Design review of a minibinder against a bacterial CoA-binding protein

The target is a bacterial CoA-binding protein, possibly a single domain of it.

Target sequence: MVDSPLPGWKNPDSAAIEAILRDTKVVAVVGLSADPDRPSFRVASFLLQQGFDIIPINPGQKEILGRTCYPDLPSVGRPIDLVDIFRKGEATPPIVSEALALGVKYIWLQEGVVSEESYALAAKAGRPIVMDRCLLKEYSRLGR

Starting binder sequence: GPILEEDPDDLYDLSEEELEELVEEIKKSKDIKILKRYYEYMKNWKEFGIKMTPTKKKVYEALKKRYEKLR

In silico complex, binder last:
């Protein structure tokens, strides 16, 4: 996929990202792998150690990091502050739609994950979205 | 093959072409350990009541057949 020099989307600035992370306690991690060597596992593990309430979203696993897995966002049944997505960009729009329908405050697409459609969905709903960024790396920049 | 040696947790992002390739890799694999991981992963889909596309069903049936043959 080839993007123009001026992509049709823009991330929040550093101050806005900091505000998102400070306002986040409950994180649903979509595409969280049970394999400890995968980035999704490492990021989720890190966030759990930092005190975030982690909800694994994985339809093929029963438990990850000692936490019950749910097959999708609607099945969680409790409020979620931020949805952190480790899926291919083209798979993200339906996930983002579900998150928005549930009233999730923040949408996060991990490193290498970009979807202009997902961006447009979040923008239309008035919800912040971060794309192509690692939540672990951004949190670490805060010096926490 | 190359798809089967990846992470089963990536399975739901595979294209139709990649899923068809995976079916053929499964039929030739002798790696009972990786076949078991994929088979158990997809069994959990069924337990959760997740509907499978026809091609994903082909992957599941191939895993079931191959794993049972080798175990």
């Amino acid at each position: 996929m080839v993007d123009s020099p001026l992509p049709g989307w823009k991330n929040p600035d550093s101050a806005a990202i900091e505000a998102i992370l400070r306002d986040t306690k409950v994180v649903a991690v979509v595409g969280l792998s049970a394999d400890p060597d995968r980035p999704s596992f490492r990021v989720a593990s890190f966030l759990l150690q930092q005190g975030f309430d982690i909800i694994p979203i994985n339809p093929g696993q029963k438990e990850i990091l000692g936490r019950t897995c749910y097959p999708d966002l609607p099945s969680v049944g409790r409020p979620i502050d931020l949805v952190d997505i480790f899926r291919k960009g083209e798979a993200t729009p339906p996930i983002v739609s579900e998150a928005l329908a549930l009233g999730v405050k923040y949408i996060w697409l991990q490193e290498g994950v970009v979807s202009e459609e997902s961006y447009a969905l979040a923008a239309k709903a008035g919800r912040p979205i971060v794309m192509d960024r690692c939540l672990l790396k951004e949190y670490s920049r805060l010096g926490r | 093959g190359p798809i089967l040696e990846e992470d089963p947790d990536d399975l739901y992002d595979l294209s139709e072409e990649e899923l068809e390739e995976l079916v053929e890799e499964i039929k030739k694999s002798k790696d009972i350990k990786i076949l078991k991981r994929y088979y158990e992963y997809m069994k959990n889909w069924k337990e959760f009541g997740i509907k499978m596309t026809p091609t994903k069903k082909k992957v599941y049936e191939a895993l079931k057949k191959r794993y049972e043959k080798l175990r």

All structures and changes in binding described here come from computation, not measurement.

The first mutant changes E to K at position 24, I to T at 34 and K to Q at 56, and is expected to bind about as well as the template (the best design so far, here the starting binder). These binder residues, in helices 2, 3 and 4, make no lasting contact with the target before or after, which probably explains the tolerance. The template is unchanged.

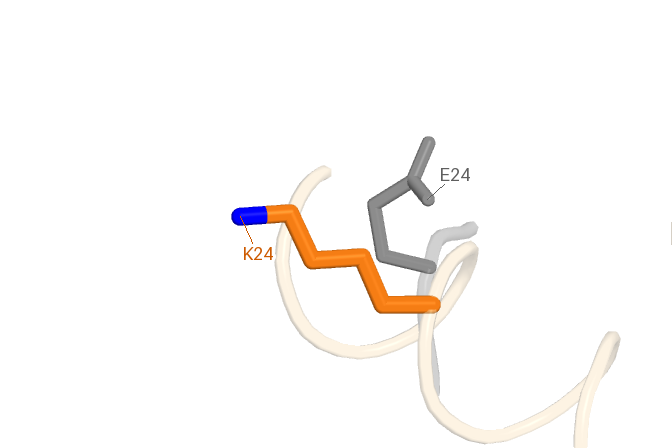
E to K at binder position 24, with no target residue near enough to draw; close-ups show old side chains in gray, new ones in orange and target residues in blue. Throughout, dashed lines are the polar contacts of just the one model drawn; a bond that most other predictions lack is treated as absent in the text.

With D to Y at position 9, predicted binding is judged worse than the template's. In helix 1, the binder's D9 hydrogen bonds to the target's S33, N58 and Q61 and to the backbone of A34. The mutant cannot be placed reliably, but a bulky ring seems a poor substitute for a short carboxylate among so many polar partners. D9 stays.

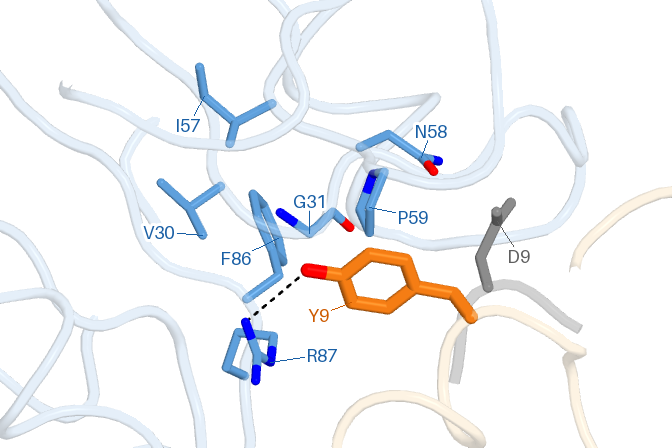
D to Y at position 9, with target residues including N58, P59, F86 and R87.

For Y to K at position 12, Y to F at 41 and F to L at 48, the computed verdict is strongly destabilizing for binding. The template's Y12 rests on the target's P59 and R87, while in helix 3 its Y41 covers G60 and its F48 lies against P59 and P71. A lysine beside R87 may be repelled, but no dependable model of the complex emerges to separate the three effects. None is kept.

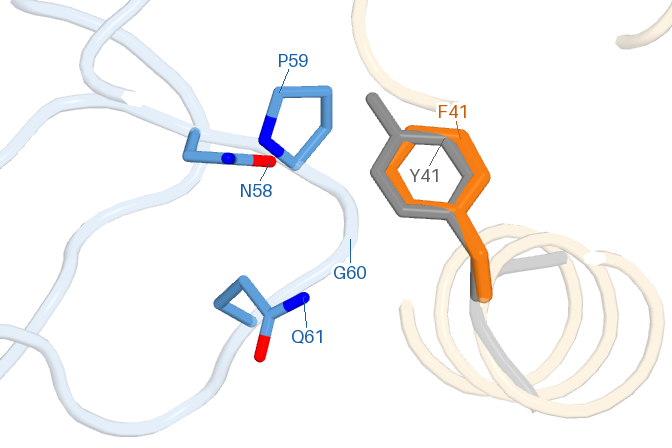
Y to F at position 41, with target N58, P59, G60 and Q61.

The mutant with G to R at position 1, D to S at 7 and F to K at 48 is classed as lowering predicted affinity. Binder G1 has no regular partner, whereas the loop residue D7 hydrogen bonds to target S33 and forms a salt bridge with R38, close to the like-charged D35. K48 would bring a charge to the two target prolines. The pose is uncertain, no single mutation can be blamed, and the template stands.

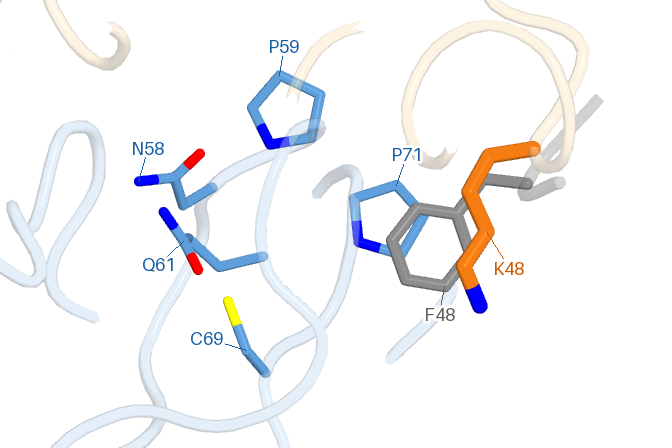
F to K at position 48, with target residues including P59 and P71.

With D to N at position 10, N to Q at 44 and E to V at 47, the target is predicted to be engaged about as well as by the template. The binder gives up two salt bridges, D10 to target R38 and E47 to target K62: N10 only grazes R38, and V47 has no stable contact. Q44 lies against target G60 and Q61 without N44's hydrogen bond to the G60 backbone. Binder Y41 gains a hydrogen bond to N58, while D9 loses those to A34 and Q61. Neither salt bridge appears indispensable, though compensation is possible. The mutations are not adopted.

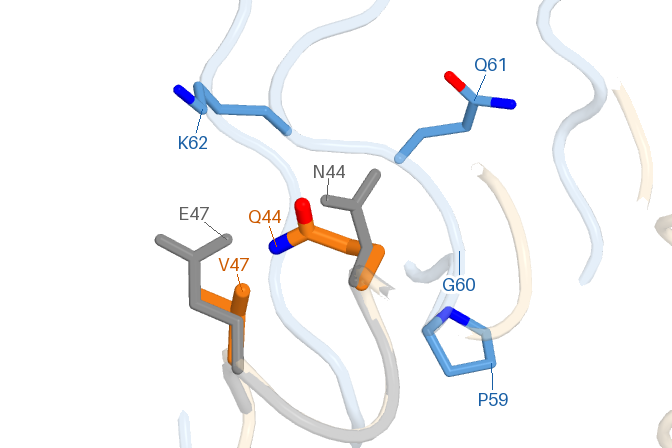
N to Q at position 44 and E to V at 47, with target P59, G60, Q61 and K62.

Given D to R at position 10, E to L at 18 and E to Q at 47, the mutant is expected to fall far short of the template in binding. The same two salt bridges are forfeited, along with a glancing contact between binder E18 and target K88. Since losing those bridges was tolerated before, repulsion between the new R10 and target R38 is a plausible cause, though no trustworthy pose confirms it. All three are dropped.

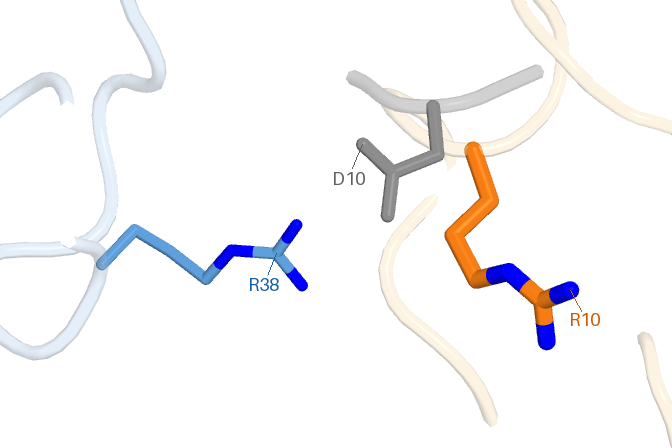
D to R at position 10, with target R38.

Changing N to Q at position 44, W to Y at 45 and I to F at 50 gives binding that is modelled as much worse. The binder's W45 and its loop residue I50 both press on target P59, next to N44's hold on G60. Q44 was tolerated in another combination, so suspicion falls on the reshaped packing around P59, although the mutant's position on the target is unresolved. The template is retained.

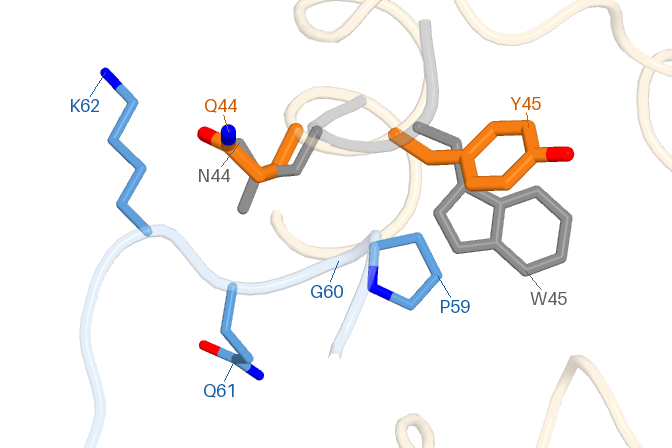
N to Q at position 44 and W to Y at 45, with target P59, G60, Q61 and K62.

For D to G at position 10 alone, the prediction is destabilizing for binding. Glycine cannot make the salt bridge to target R38, and the complex is not modelled with confidence. Because asparagine was accepted here in combination, charge may be only part of the explanation: glycine also removes the whole side chain and may loosen helix 1. D10 remains.

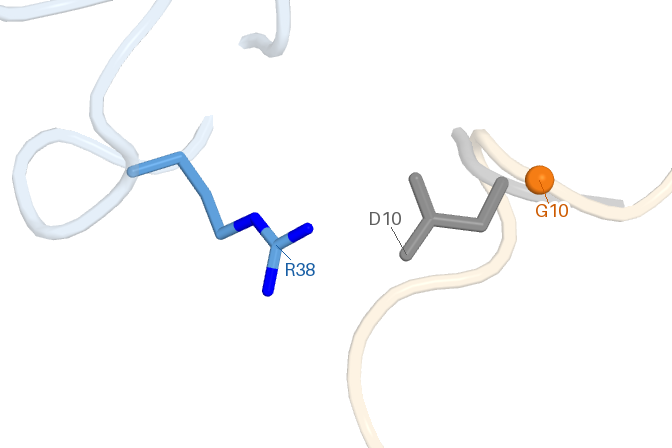
D to G at position 10, with target R38.

The mutant carrying D to P at position 7, Y to W at 41 and F to L at 48 ranks as affinity-reducing in the prediction. It removes the binder's polar links from position 7 to target S33 and R38, enlarges the ring over G60, and shrinks the side chain on P59 and P71. Without a credible pose, the cause stays open. The set is discarded.

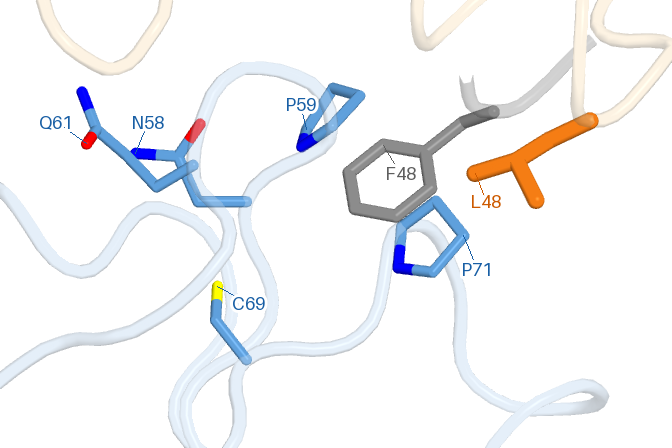
F to L at position 48, with target residues including P59 and P71.

With D to E at position 9, the modelled binder engages the target less well than the template does. The charge is preserved, yet no reliable pose is found. One extra methylene probably pushes the carboxylate out of register with target S33, A34, N58 and Q61. Like the tyrosine result, this suggests a site that selects for size and geometry. Aspartate is kept.

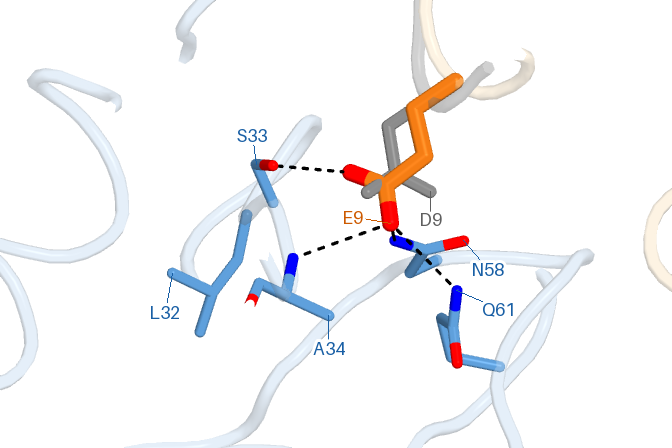
D to E at position 9, with target L32, S33, A34, N58 and Q61.

Given D to P at position 9, Y to Q at 41 and W to A at 45, binding is expected to lag far behind the template's. Proline cannot reproduce the binder's D9 hydrogen bond network, alanine removes most of the surface that W45 offers target P59, and the ring over G60 goes too. These losses may add up, but the placement is too uncertain to tell. Nothing is carried forward.

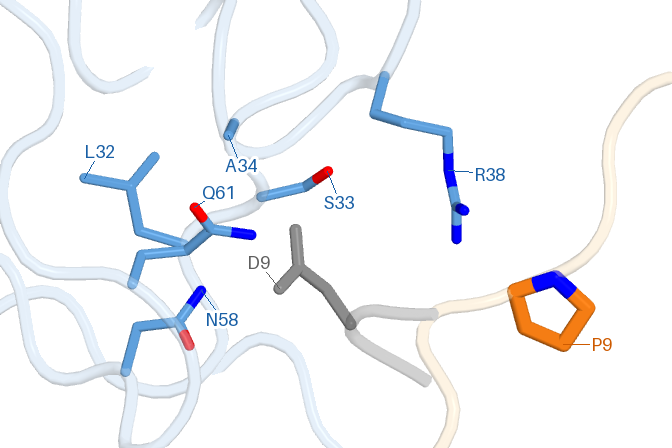
D to P at position 9, overlaid on the template's pose, with target residues including S33, A34, N58 and Q61.

With Y to N at position 41, F to N at 48 and I to V at 50, computed binding is judged far better than the template's. Binder N41 still rests on target G60 and adds a hydrogen bond to Q61. N48 keeps the contact with P71 and hydrogen bonds to the P59 backbone, where phenylalanine could only pack. V50 stays against P59, while binder D7 loses its packing on R38. Small amides seem to suit this target loop by satisfying its exposed polar groups, though the gain belongs to the three mutations together. This mutant becomes the template.

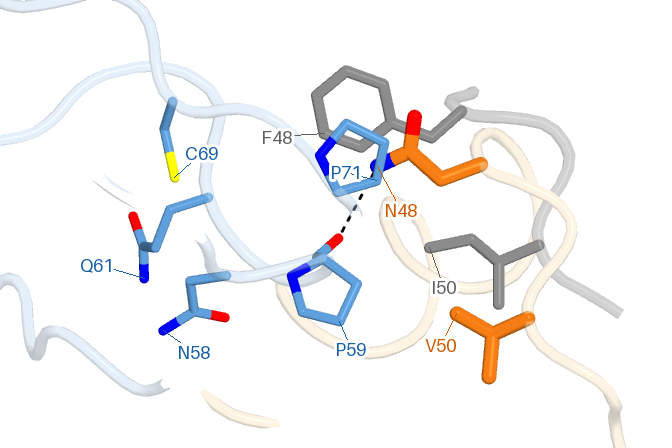
F to N at position 48 and I to V at 50, with target residues including P59 and P71.

For D to S at position 7, Y to I at 12 and L to Q at 14, the predicted effect is stabilizing for binding. The binder trades D7's salt bridge and backbone hydrogen bond with target R38 for contact between S7 and target D35, possibly easing repulsion between the acids. I12 packs against P59 and R87 as tyrosine did, and Q14, like leucine, only brushes K88. Binder N41 also gains a hydrogen bond to the G60 backbone. All three enter the template, their shares of the gain unresolved by this comparison.

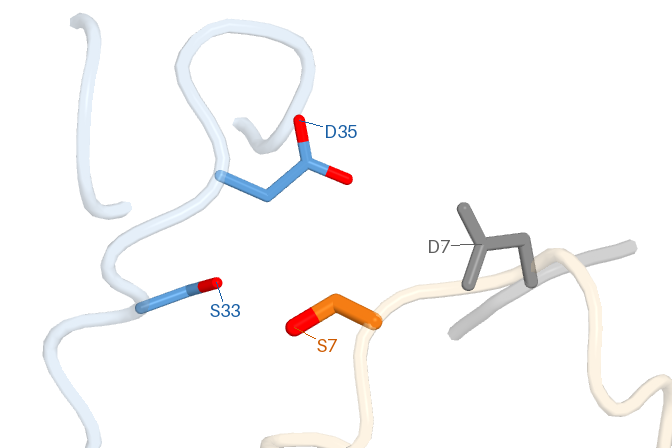
D to S at position 7, with the earlier binder overlaid on the mutant's pose and target S33 and D35 drawn.

The mutant with S to A at position 7, D to W at 10 and D to E at 13 falls in the strongly affinity-reducing class by prediction. In the template, helix 1 residue D13 lies against target R87 and K88, with a salt bridge to the first and a hydrogen bond to the backbone of the second. Glutamate may overreach that arrangement, tryptophan puts bulk in place of the bridge to R38, and alanine removes the hydroxyl near D35. No firm pose distinguishes these possibilities, and the template holds.

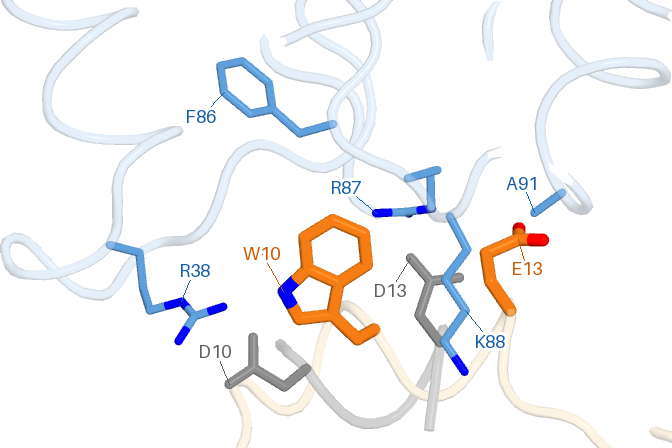
D to E at position 13 and D to W at 10, with target R38, F86, R87, K88 and A91.

With E to G at position 6, the target is predicted to be engaged better than by the template. Binder E6 has no persistent contact and G6 only skims target R38, so the contacts do not explain the gain. A more flexible or less acidic loop may help. G6 joins the template.

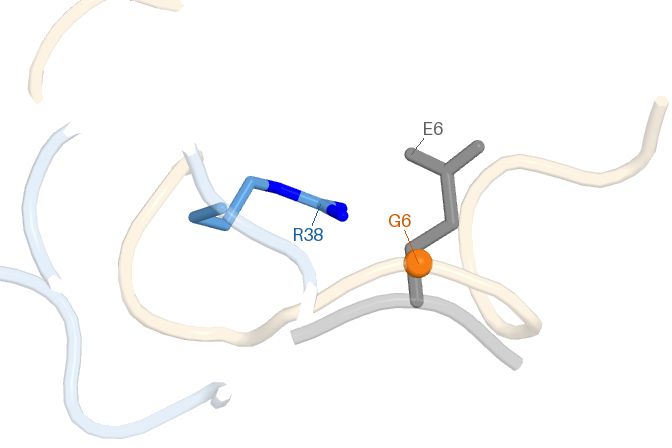
E to G at position 6, with target R38.

Given S to D at position 7, the mutant is expected to fall short of the template in binding. The restored binder aspartate hydrogen bonds to target S33 and forms a salt bridge with R38, but again sits near the negative D35. This isolated mutation suggests that the repulsion outweighs the added bonds, at least in this template. S7 stays.

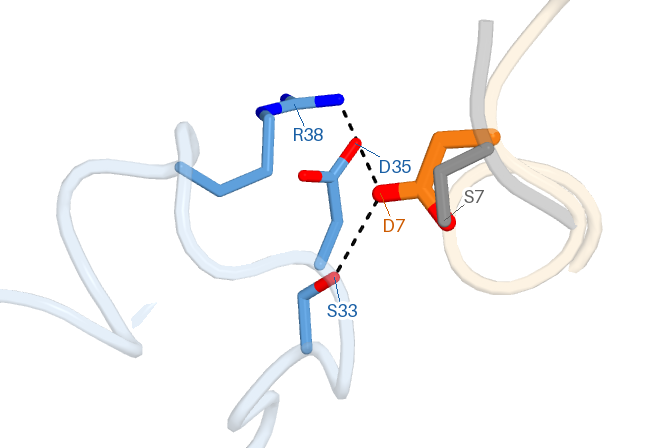
S to D at position 7, with target S33, D35 and R38.

The best design overall carries G6, S7, I12, Q14, N41, N48 and V50. It is predicted to bind far better than the starting binder, with a confidently modelled interface.

Final sequence: GPILEGSPDDLIDQSEEELEELVEEIKKSKDIKILKRYYENMKNWKENGVKMTPTKKKVYEALKKRYEKLR

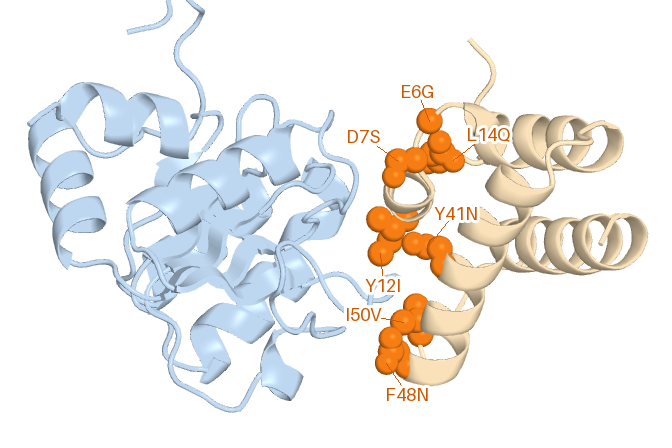
The final complex, with the target in pale blue, the binder in pale orange and side chains that differ from the start as orange spheres.

The predictions favor a binder that meets this mostly loop-built site with short polar side chains and some nonpolar packing. On helix 1, they favor aspartate at binder position 9 for target S33, A34, N58 and Q61, over either glutamate or tyrosine. D10 pairs with target R38, and D13 with R87 and K88, although position 13 is never varied alone. Asparagine at 10 appears tolerable, while glycine, and combinations containing arginine or tryptophan there, are disfavored. In the preceding loop, glycine is preferred to glutamate at 6, and serine to aspartate at 7, beside target D35.

Along the target's P59 to K62 loop, the predictions favor binder asparagines at 41, 44 and 48, which hydrogen bond to the G60 and P59 backbone, with I12, W45 and V50 packed against P59. That support comes from combined mutations, and the salt bridge from binder E47 to target K62 looks optional. The models argue against lengthening the side chain at 9, placing a like charge beside target D35 or probably R38, and assuming that an added salt bridge must improve binding.